# Shaping a nanobody against an acyl carrier protein

Our target is an acyl carrier protein from an unclassified Kitasatospora.

Target sequence: MSSHVHPDLAEILVTAFQVPTEEVRPTATLEELGLDSLAVIELADILAERLAVQVTEGELAAGSSLAAVSALLGDRTGAR

Starting nanobody, numbered sequentially along its chain: QVQLQESGGGLVQPGGSLRLSCAASGRTISDYYASWFRQAPGKEREFVAVALRRGRGTFYADSVQGRFTVSRDDAKNTVYLQMNSLKPEDTAVYYCAIAPYLASRYSNPYWGQGTQVTVSS

Predicted complex (target, then binder):
Amino acid sequence: MSSHVHPDLAEILVTAFQVPTEEVRPTATLEELGLDSLAVIELADILAERLAVQVTEGELAAGSSLAAVSALLGDRTGAR
Amino acid sequence: QVQLQESGGGLVQPGGSLRLSCAASGRTISDYYASWFRQAPGKEREFVAVALRRGRGTFYADSVQGRFTVSRDDAKNTVYLQMNSLKPEDTAVYYCAIAPYLASRYSNPYWGQGTQVTVSS
Repeated sequence: MSSHVHPDLAEILVTAFQVPTEEVRPTATLEELGLDSLAVIELADILAERLAVQVTEGELAAGSSLAAVSALLGDRTGAR
Repeated sequence: QVQLQESGGGLVQPGGSLRLSCAASGRTISDYYASWFRQAPGKEREFVAVALRRGRGTFYADSVQGRFTVSRDDAKNTVYLQMNSLKPEDTAVYYCAIAPYLASRYSNPYWGQGTQVTVSS
């Protein structure tokens, strides 16, 4: 499990979804950050495009922590 | 500039089917989210379905899952909504929306003028 928030995930949350930087913590969930189902769909699509990974909206459930999402992204991007 | 024209609405009995079309002009829409929303009288507009950019997937509101299918034909620059097993609560004006972003703060969709769907005995 990642103990950090993936840098690209953090940037997208702050810039595209206007999540306050101080709320982007590994233990926070997407739901706690105010992302509804459409926002999660869009987040998954942005991540897939930006990181060249396969991430489905089911894997980015609203209850997923940022650490869990970051670990998922790390597993699929490999060395960048 | 994108211009959108919905068609295919009408009056249908419960359990019936309709197919809505949204023809886009002015710009190729393959790099855009293509969505359907609906608005019943006195209610806020609600999400129905989205076809992701470049055919990467589709998603539906819970209320229509399994009954509606969104699709796109990028060669015809057109988006479709196949509506099966229609219920009276599906009665609404249906809008096509085309946008480079879906729910992020940068979303600024192009909207069609809407097509009426009425499900009544």

Every structure and binding outcome here is computed, and none has been measured.

## 1. R56G

If we give the binder R56G, it is predicted to bind about as well as before. In the starting design, our first baseline, this CDR2 arginine forms a salt bridge with the target's D45. Glycine makes no lasting contact, so the bridge seems dispensable here, perhaps because the binder's Y33 and R53 also engage D45. We keep the arginine.

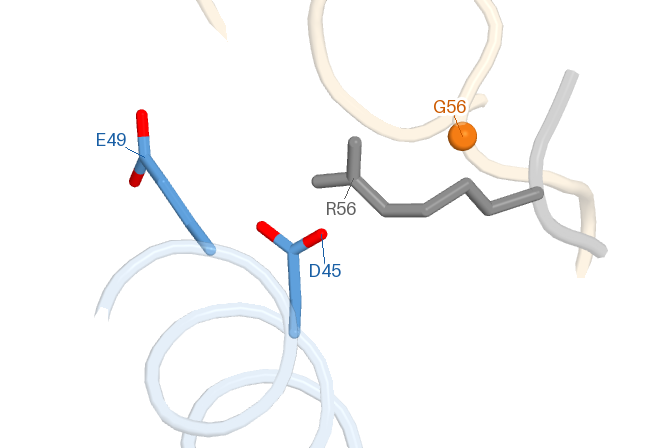
R56G beside the target's D45 and E49, with the old side chain gray, the new one orange and target residues blue. Dashes in these pictures mark polar contacts in a single prediction; the text goes by what most predictions agree on, which may be fewer bonds.

## 2. R56Y

Carrying R56Y, the modelled complex appears less stable than the baseline. It has no reliable pose, so we cannot say what tyrosine touches. Since glycine is tolerated, losing the bridge to the target's D45 is unlikely to be the whole story; the bulky ring may simply fit poorly. R56 stays.

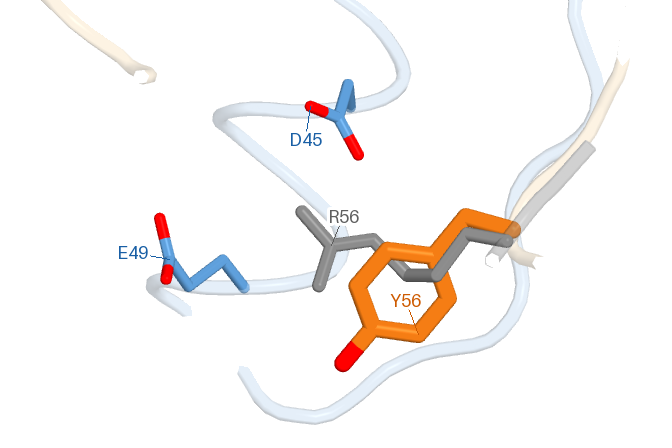
R56Y laid onto the earlier pose, near the target's D45 and E49.

## 3. R53I and A103R

Grafting R53I and A103R onto the baseline loosens its predicted grip, and the binder no longer docks convincingly. In the baseline, R53 forms salt bridges with the target's D45 and E49, while A103, in CDR3, nestles against the target's L38 and A39. Isoleucine cannot pair with those acids, and arginine may crowd the alanine's space. Either could be responsible, and we take neither forward.

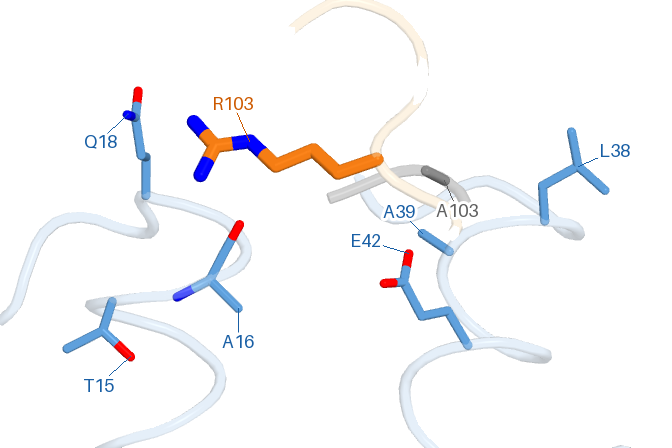
A103R laid onto the earlier pose, among the target's T15, A16, Q18, L38, A39 and E42.

## 4. Y101H

Now Y101H versus the baseline: the predicted advantage goes to the variant. This CDR3 tyrosine only grazes the target's E42, whereas histidine hydrogen-bonds to it. The smaller ring plausibly puts a donor where the carboxylate can use it.

The loop's other contacts change too. The binder's A103 and Y106 gain packing against the target's F17, and S104 gains a hydrogen bond to the target's D36. In exchange, A103 leaves L38, and S104 leaves A16 and F17. H101 joins the baseline.

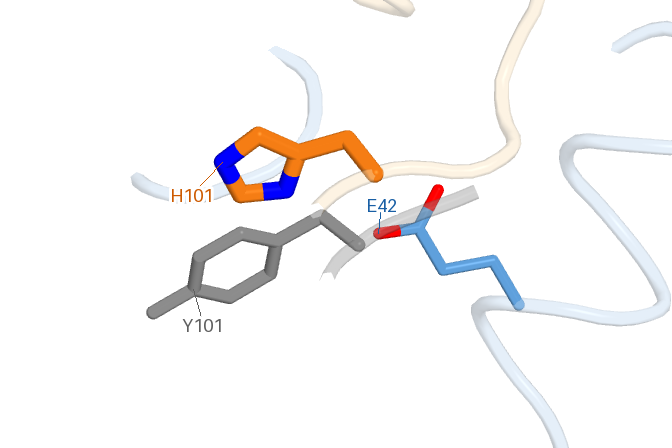
Y101H next to the target's E42.

## 5. A103D

We change the binder by A103D, and the prediction is stronger binding. Like alanine, aspartate rests against the target's F17 and A39, with a backbone hydrogen bond to E42. But it also brings a negative charge near the target's D36. Meanwhile, the binder's R54 loses a salt bridge to the target's E49, and R56 loses a hydrogen bond to the backbone of D45. These contacts do not explain the gain. We carry D103 forward.

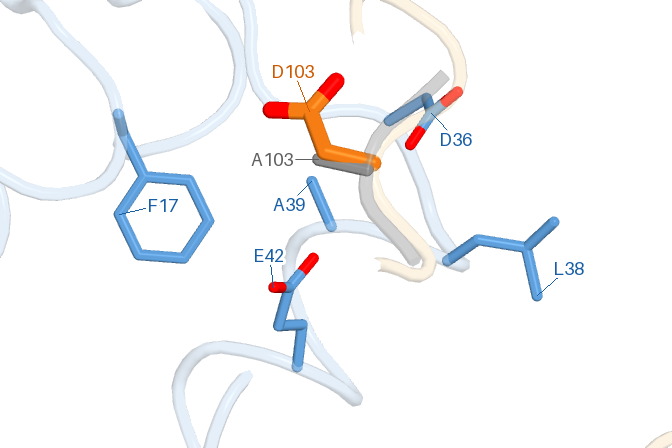
A103D with the target's F17, D36, L38, A39 and E42.

## 6. L102I

Give the binder L102I, and it is predicted to bind worse. This CDR3 leucine lies against the target's L38 and I41, two hydrophobic helix residues, and its backbone hydrogen-bonds to E42. Isoleucine keeps that bond and I41, but trades L38 for packing against E42. The two side chains are isomers, so the position of the branch seems to matter. We keep leucine.

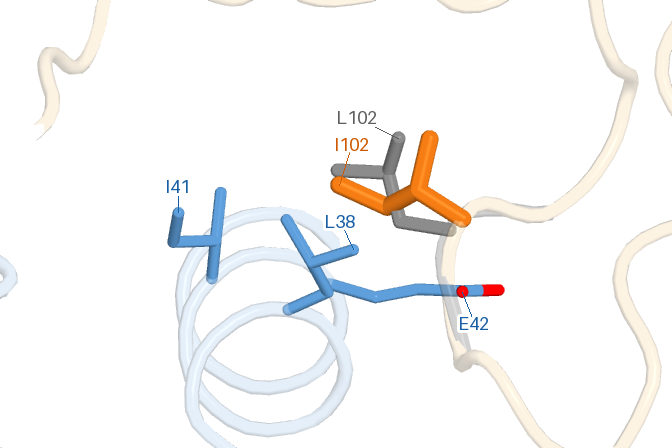
L102I against the target's L38, I41 and E42.

## 7. L52K and P100E

With L52K and P100E, the complex is predicted to be more stable than the baseline. In CDR2, lysine preserves leucine's packing against the target's D45 and adds a salt bridge to its E57. In CDR3, glutamate, like the proline before it, only brushes the target's E42. The binder's framework residue F47 also picks up the target's I41.

The salt bridge is a tempting explanation on such an acidic surface, but the substitutions arrive together, so we cannot divide the credit. Both enter the baseline.

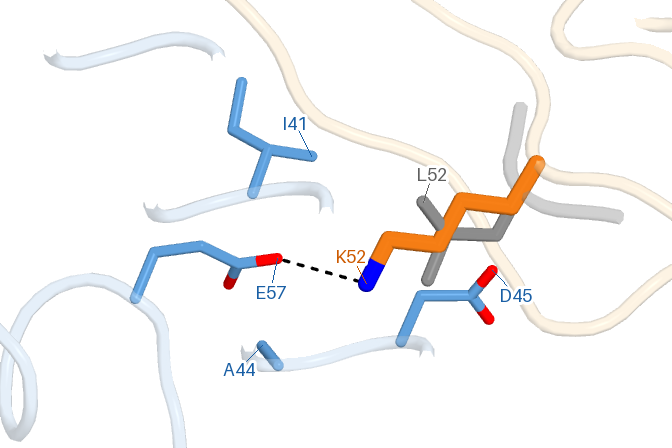
L52K with the target's I41, A44, D45 and E57.

## 8. S30I and A34M

Adding S30I and A34M to the baseline improves its predicted grip. Yet neither CDR1 position keeps up any contact with the target, before or after, and the binder's F37 actually loses its packing against the target's L38. The larger hydrophobic side chains might steady the nanobody's own loops, but the contacts offer no explanation. We keep both.

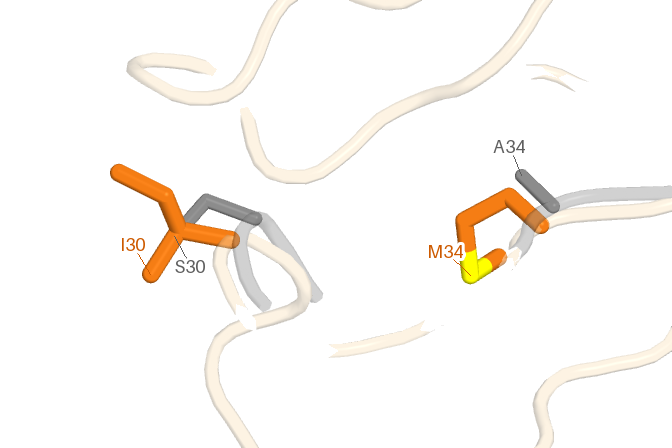
S30I and A34M, with no target residue near enough to draw.

## 9. R105I and Y106L

Set R105I and Y106L against the baseline, and the prediction favors the baseline by a wide margin. In its CDR3, R105 hydrogen-bonds to the backbone of the target's F17 and G34, while Y106 lies against the target's F17 and Q18. The variant has no dependable pose. It gives up both a long hydrogen-bond donor and a broad aromatic ring, and either loss could matter. We discard the pair.

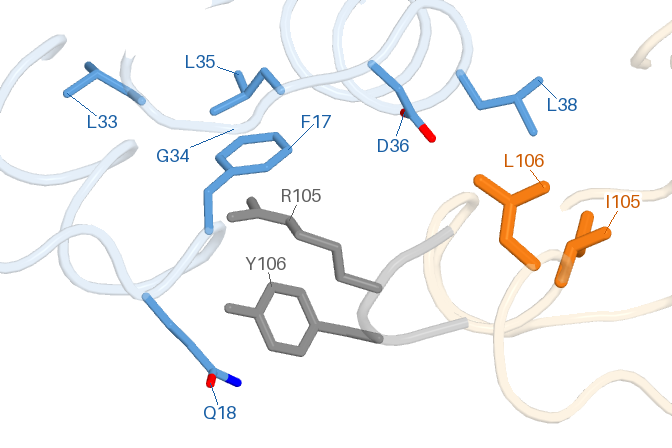
R105I and Y106L laid onto the earlier pose, near the target's F17, Q18, G34 and their neighbors.

## 10. Y33K

Next the binder takes Y33K, and predicted binding falls sharply. This CDR1 tyrosine packs against the target's E42 and D45 and hydrogen-bonds to D45. You might expect lysine to suit two acids, yet no convincing complex emerges. Positive charge, it seems, cannot replace a rigid ring that supplies both packing and a well-placed hydroxyl. Y33 stays.

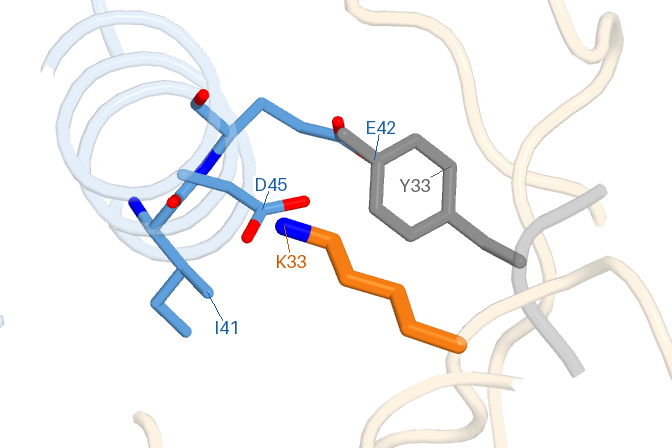
Y33K near the target's I41, E42 and D45.

## 11. R105V

If the binder is given R105V, it is expected to bind far worse. Again the pose is uncertain, and this time the binder's Y106 is untouched, so replacing the arginine is enough to do the damage. Valine, like isoleucine in step 9, has no side-chain donor to offer the backbone of the target's F17 and G34. Those bonds probably anchor this end of CDR3, and we retain R105.

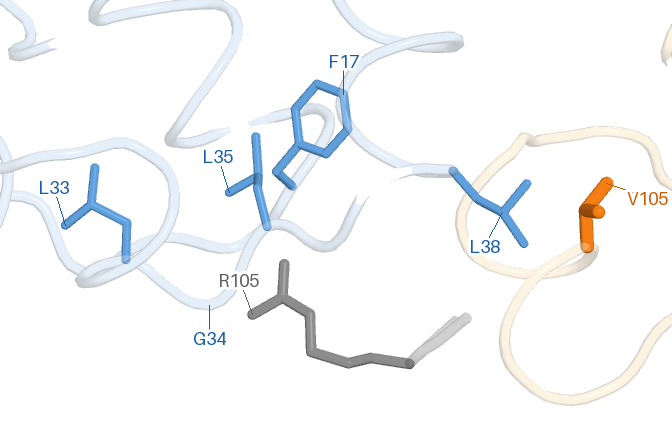
R105V laid onto the earlier pose, beside the target's F17, L33, G34, L35 and L38.

## 12. K52E and F59D

Carrying K52E and F59D, the modelled complex looks less stable than the baseline. Glutamate still touches the target's D45, but now sets like charge against like and loses lysine's bridge to E57. Also in CDR2, F59 packs against the target's I41 and E57; aspartate keeps I41 but puts another negative charge beside E57. Repulsion is a reasonable reading, though we cannot separate it from the loss of the ring. The baseline stands.

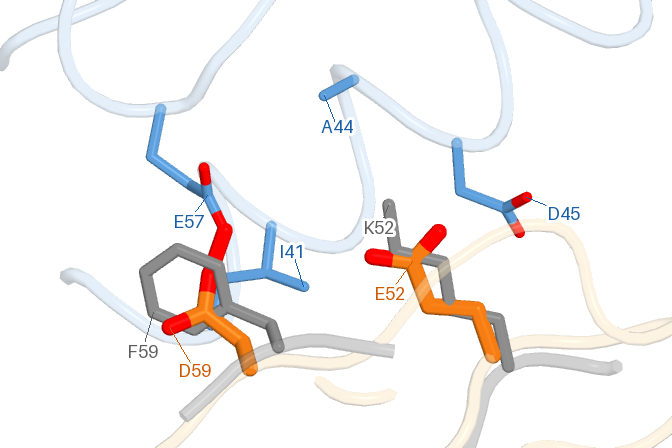
K52E and F59D facing the target's I41, A44, D45 and E57.

## 13. L102D

Grafting L102D onto the baseline greatly weakens its predicted hold, leaving no pose we can trust. Consider where the leucine sits: against the target's L38 and I41, right beside E42. A carboxylate there would probably give up water for a greasy surface with a like charge next door. Leucine remains.

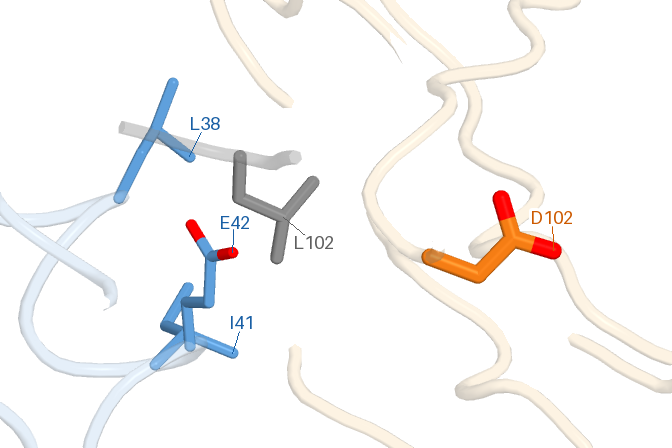
L102D laid onto the earlier pose, by the target's L38, I41 and E42.

## 14. F59L and Y106I

F59L and Y106I versus the baseline: a large predicted advantage to the baseline. Leucine still touches the target's I41 and E57, as phenylalanine does. Isoleucine keeps the target's Q18 but loses tyrosine's contact with F17. The binder's H101 gains packing against the target's E42, evidently without making up the difference. With two aromatic rings gone at once, this step cannot tell us which matters more. We adopt neither substitution.

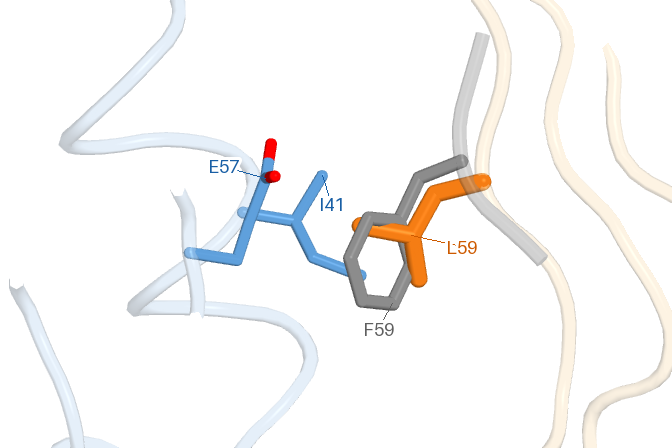
F59L beside the target's I41 and E57.

## 15. D103S and Y106R

We change the binder by D103S and Y106R, and expect weaker binding to follow. Serine keeps aspartate's contacts with the target's F17, A39 and E42 while removing the like charge near D36. Arginine hydrogen-bonds to the backbone of the target's T15 and A16 and packs against A16 and Q18, but gives up F17.

On paper, much of that looks attractive. Losing tyrosine's packing on F17 may outweigh it, or aspartate may help in a way we cannot see. We keep D103 and Y106.

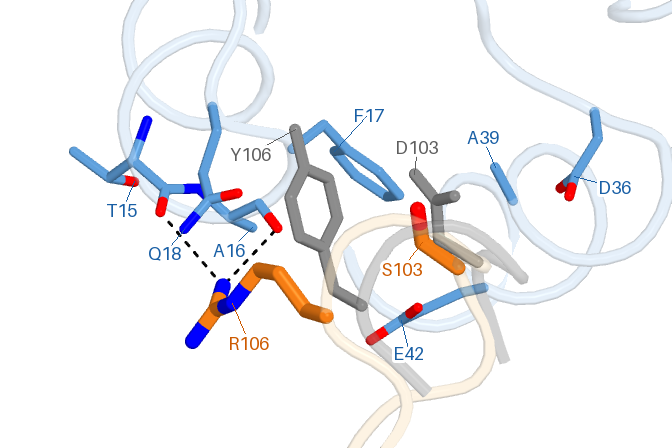
D103S and Y106R with target residues including T15, A16, F17, Q18 and D36.

## 16. F59L

Give the binder F59L alone, and it is predicted to bind much worse. Here leucine holds on to the target's I41 but loses E57. In step 14 it touches both and that variant also fares badly, so merely reaching E57 may not be enough. More likely, the broad, flat phenylalanine ring covers this patch in a way leucine cannot. F59 stays.

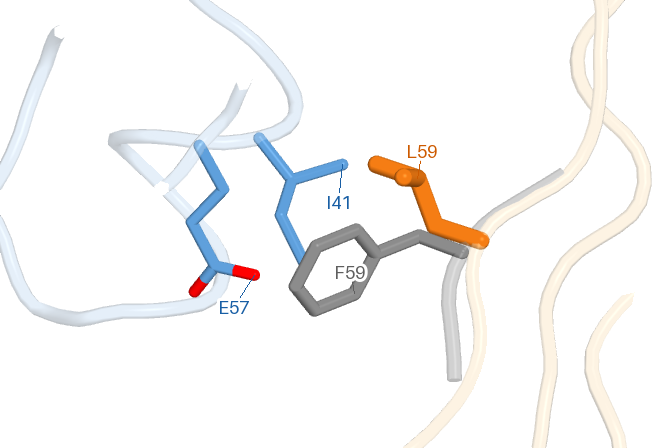
F59L as a single substitution, with the target's I41 and E57.

## 17. L102F

With L102F, the predicted complex is far less stable than the baseline. Phenylalanine keeps leucine's contacts and extends to pack against the target's E42 and D45, but the whole pose shifts. The binder's K52 gains a salt bridge to D45, and H101 gains packing against the target's E42 and I46.

Now look at the cost: H101 loses its hydrogen bond to E42, Y33 its packing on E42, and D103 its packing on the target's F17. The ring appears too large, prying its neighbors out of place. We stay with leucine.

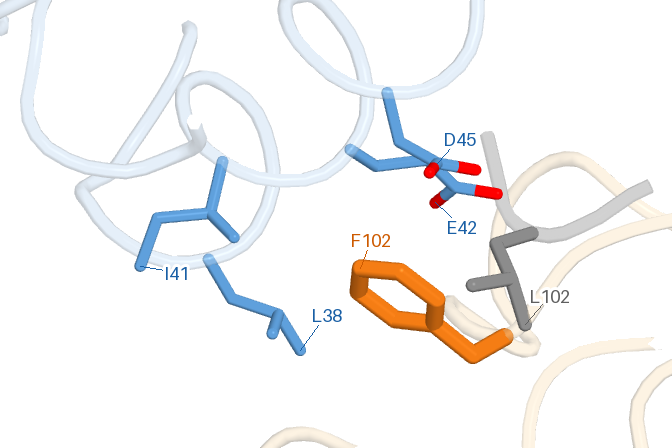
L102F with the target's L38, I41, E42 and D45, the old binder laid onto the new pose.

## 18. L102I and S104R

Putting L102I and S104R into the baseline loosens its predicted grip. This time isoleucine reaches the target's L38 as well as I41 and E42. Arginine replaces serine's hydrogen bond to the target's D36 with a salt bridge, and also packs against L38. Despite those additions, the pair loses. Isoleucine is unfavorable alone in step 6, so we cannot blame the arginine; we can only say it does not rescue the variant. Neither is kept.

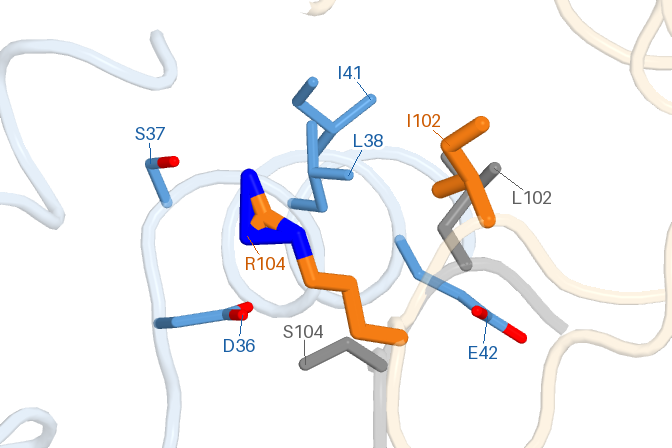
L102I and S104R along the target's D36, S37, L38, I41 and E42.

## 19. L102N and S104P

Compare L102N and S104P with the baseline, and the predicted advantage lies heavily with the baseline. The variant finds no settled pose. Asparagine puts a polar amide where leucine meets the target's L38 and I41. Proline removes the hydroxyl available to bond with the target's D36 and constrains the loop's backbone. Either could disrupt CDR3, and we leave both behind.

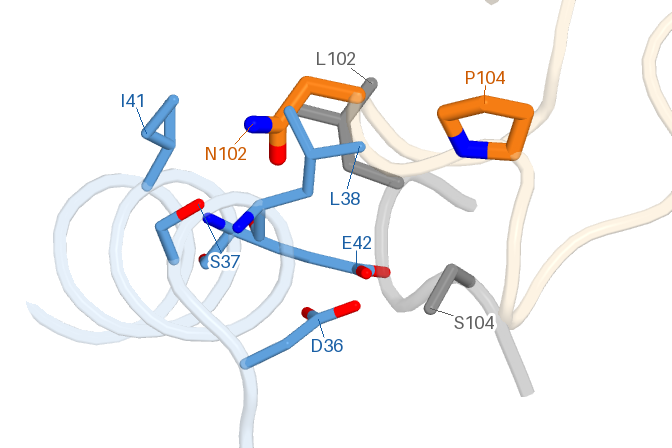
L102N and S104P laid onto the earlier pose, near the target's D36, S37, L38, I41 and E42.

## What this target wants

Our best design is the baseline from step 8, carrying S30I, A34M, L52K, P100E, Y101H and A103D. It is predicted to bind far better than the starting nanobody, with a confidently modelled interface.

Final sequence: QVQLQESGGGLVQPGGSLRLSCAASGRTIIDYYMSWFRQAPGKEREFVAVAKRRGRGTFYADSVQGRFTVSRDDAKNTVYLQMNSLKPEDTAVYYCAIAEHLDSRYSNPYWGQGTQVTVSS

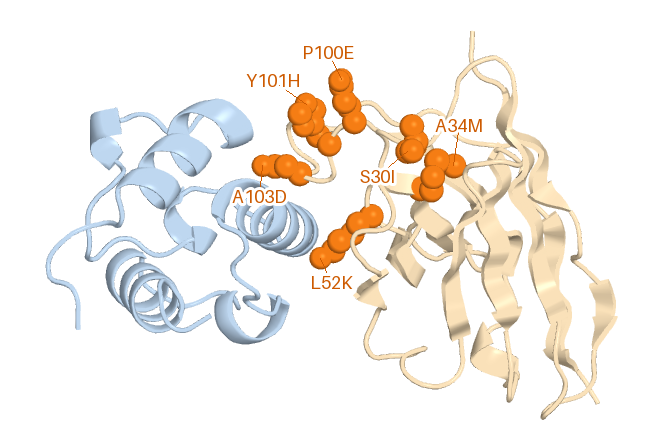
The whole final complex, with the target pale blue, the binder pale orange and the side chains that differ from the start as orange spheres.

So what do the predictions favor? First, closely fitted hydrophobic cover for the target's L38 and I41, supplied by the binder's F47, F59 and L102. Position 59 does best with its aromatic ring. Position 102 does best with leucine, ahead of a differently branched, larger or acidic side chain.

Second, they favor well-placed partners for the target's acids: Y33 for D45, H101 and the CDR3 backbone for E42, S104 for D36, and K52 for E57, though that lysine is only ever introduced as part of a pair. The binder's R56 bridges D45 and E49, but can give way to glycine in the starting design.

Third, they favor holding the target's loops, with R105 bonding to the backbone of F17 and G34. The binder's Y106 packs against F17 and Q18 and seems worth keeping, although it is never changed alone. D103, and the I30 and M34 pair, help for reasons the contacts leave open.

The predictions argue against short hydrophobic side chains at binder position 105, tyrosine at 56, and acids placed together at 52 and 59. They also warn us against designing by charge alone: on this acidic target, lysine at 33 fares badly while aspartate at 103 helps. Extra contacts appear to be worth little when they disturb the fit that is already there.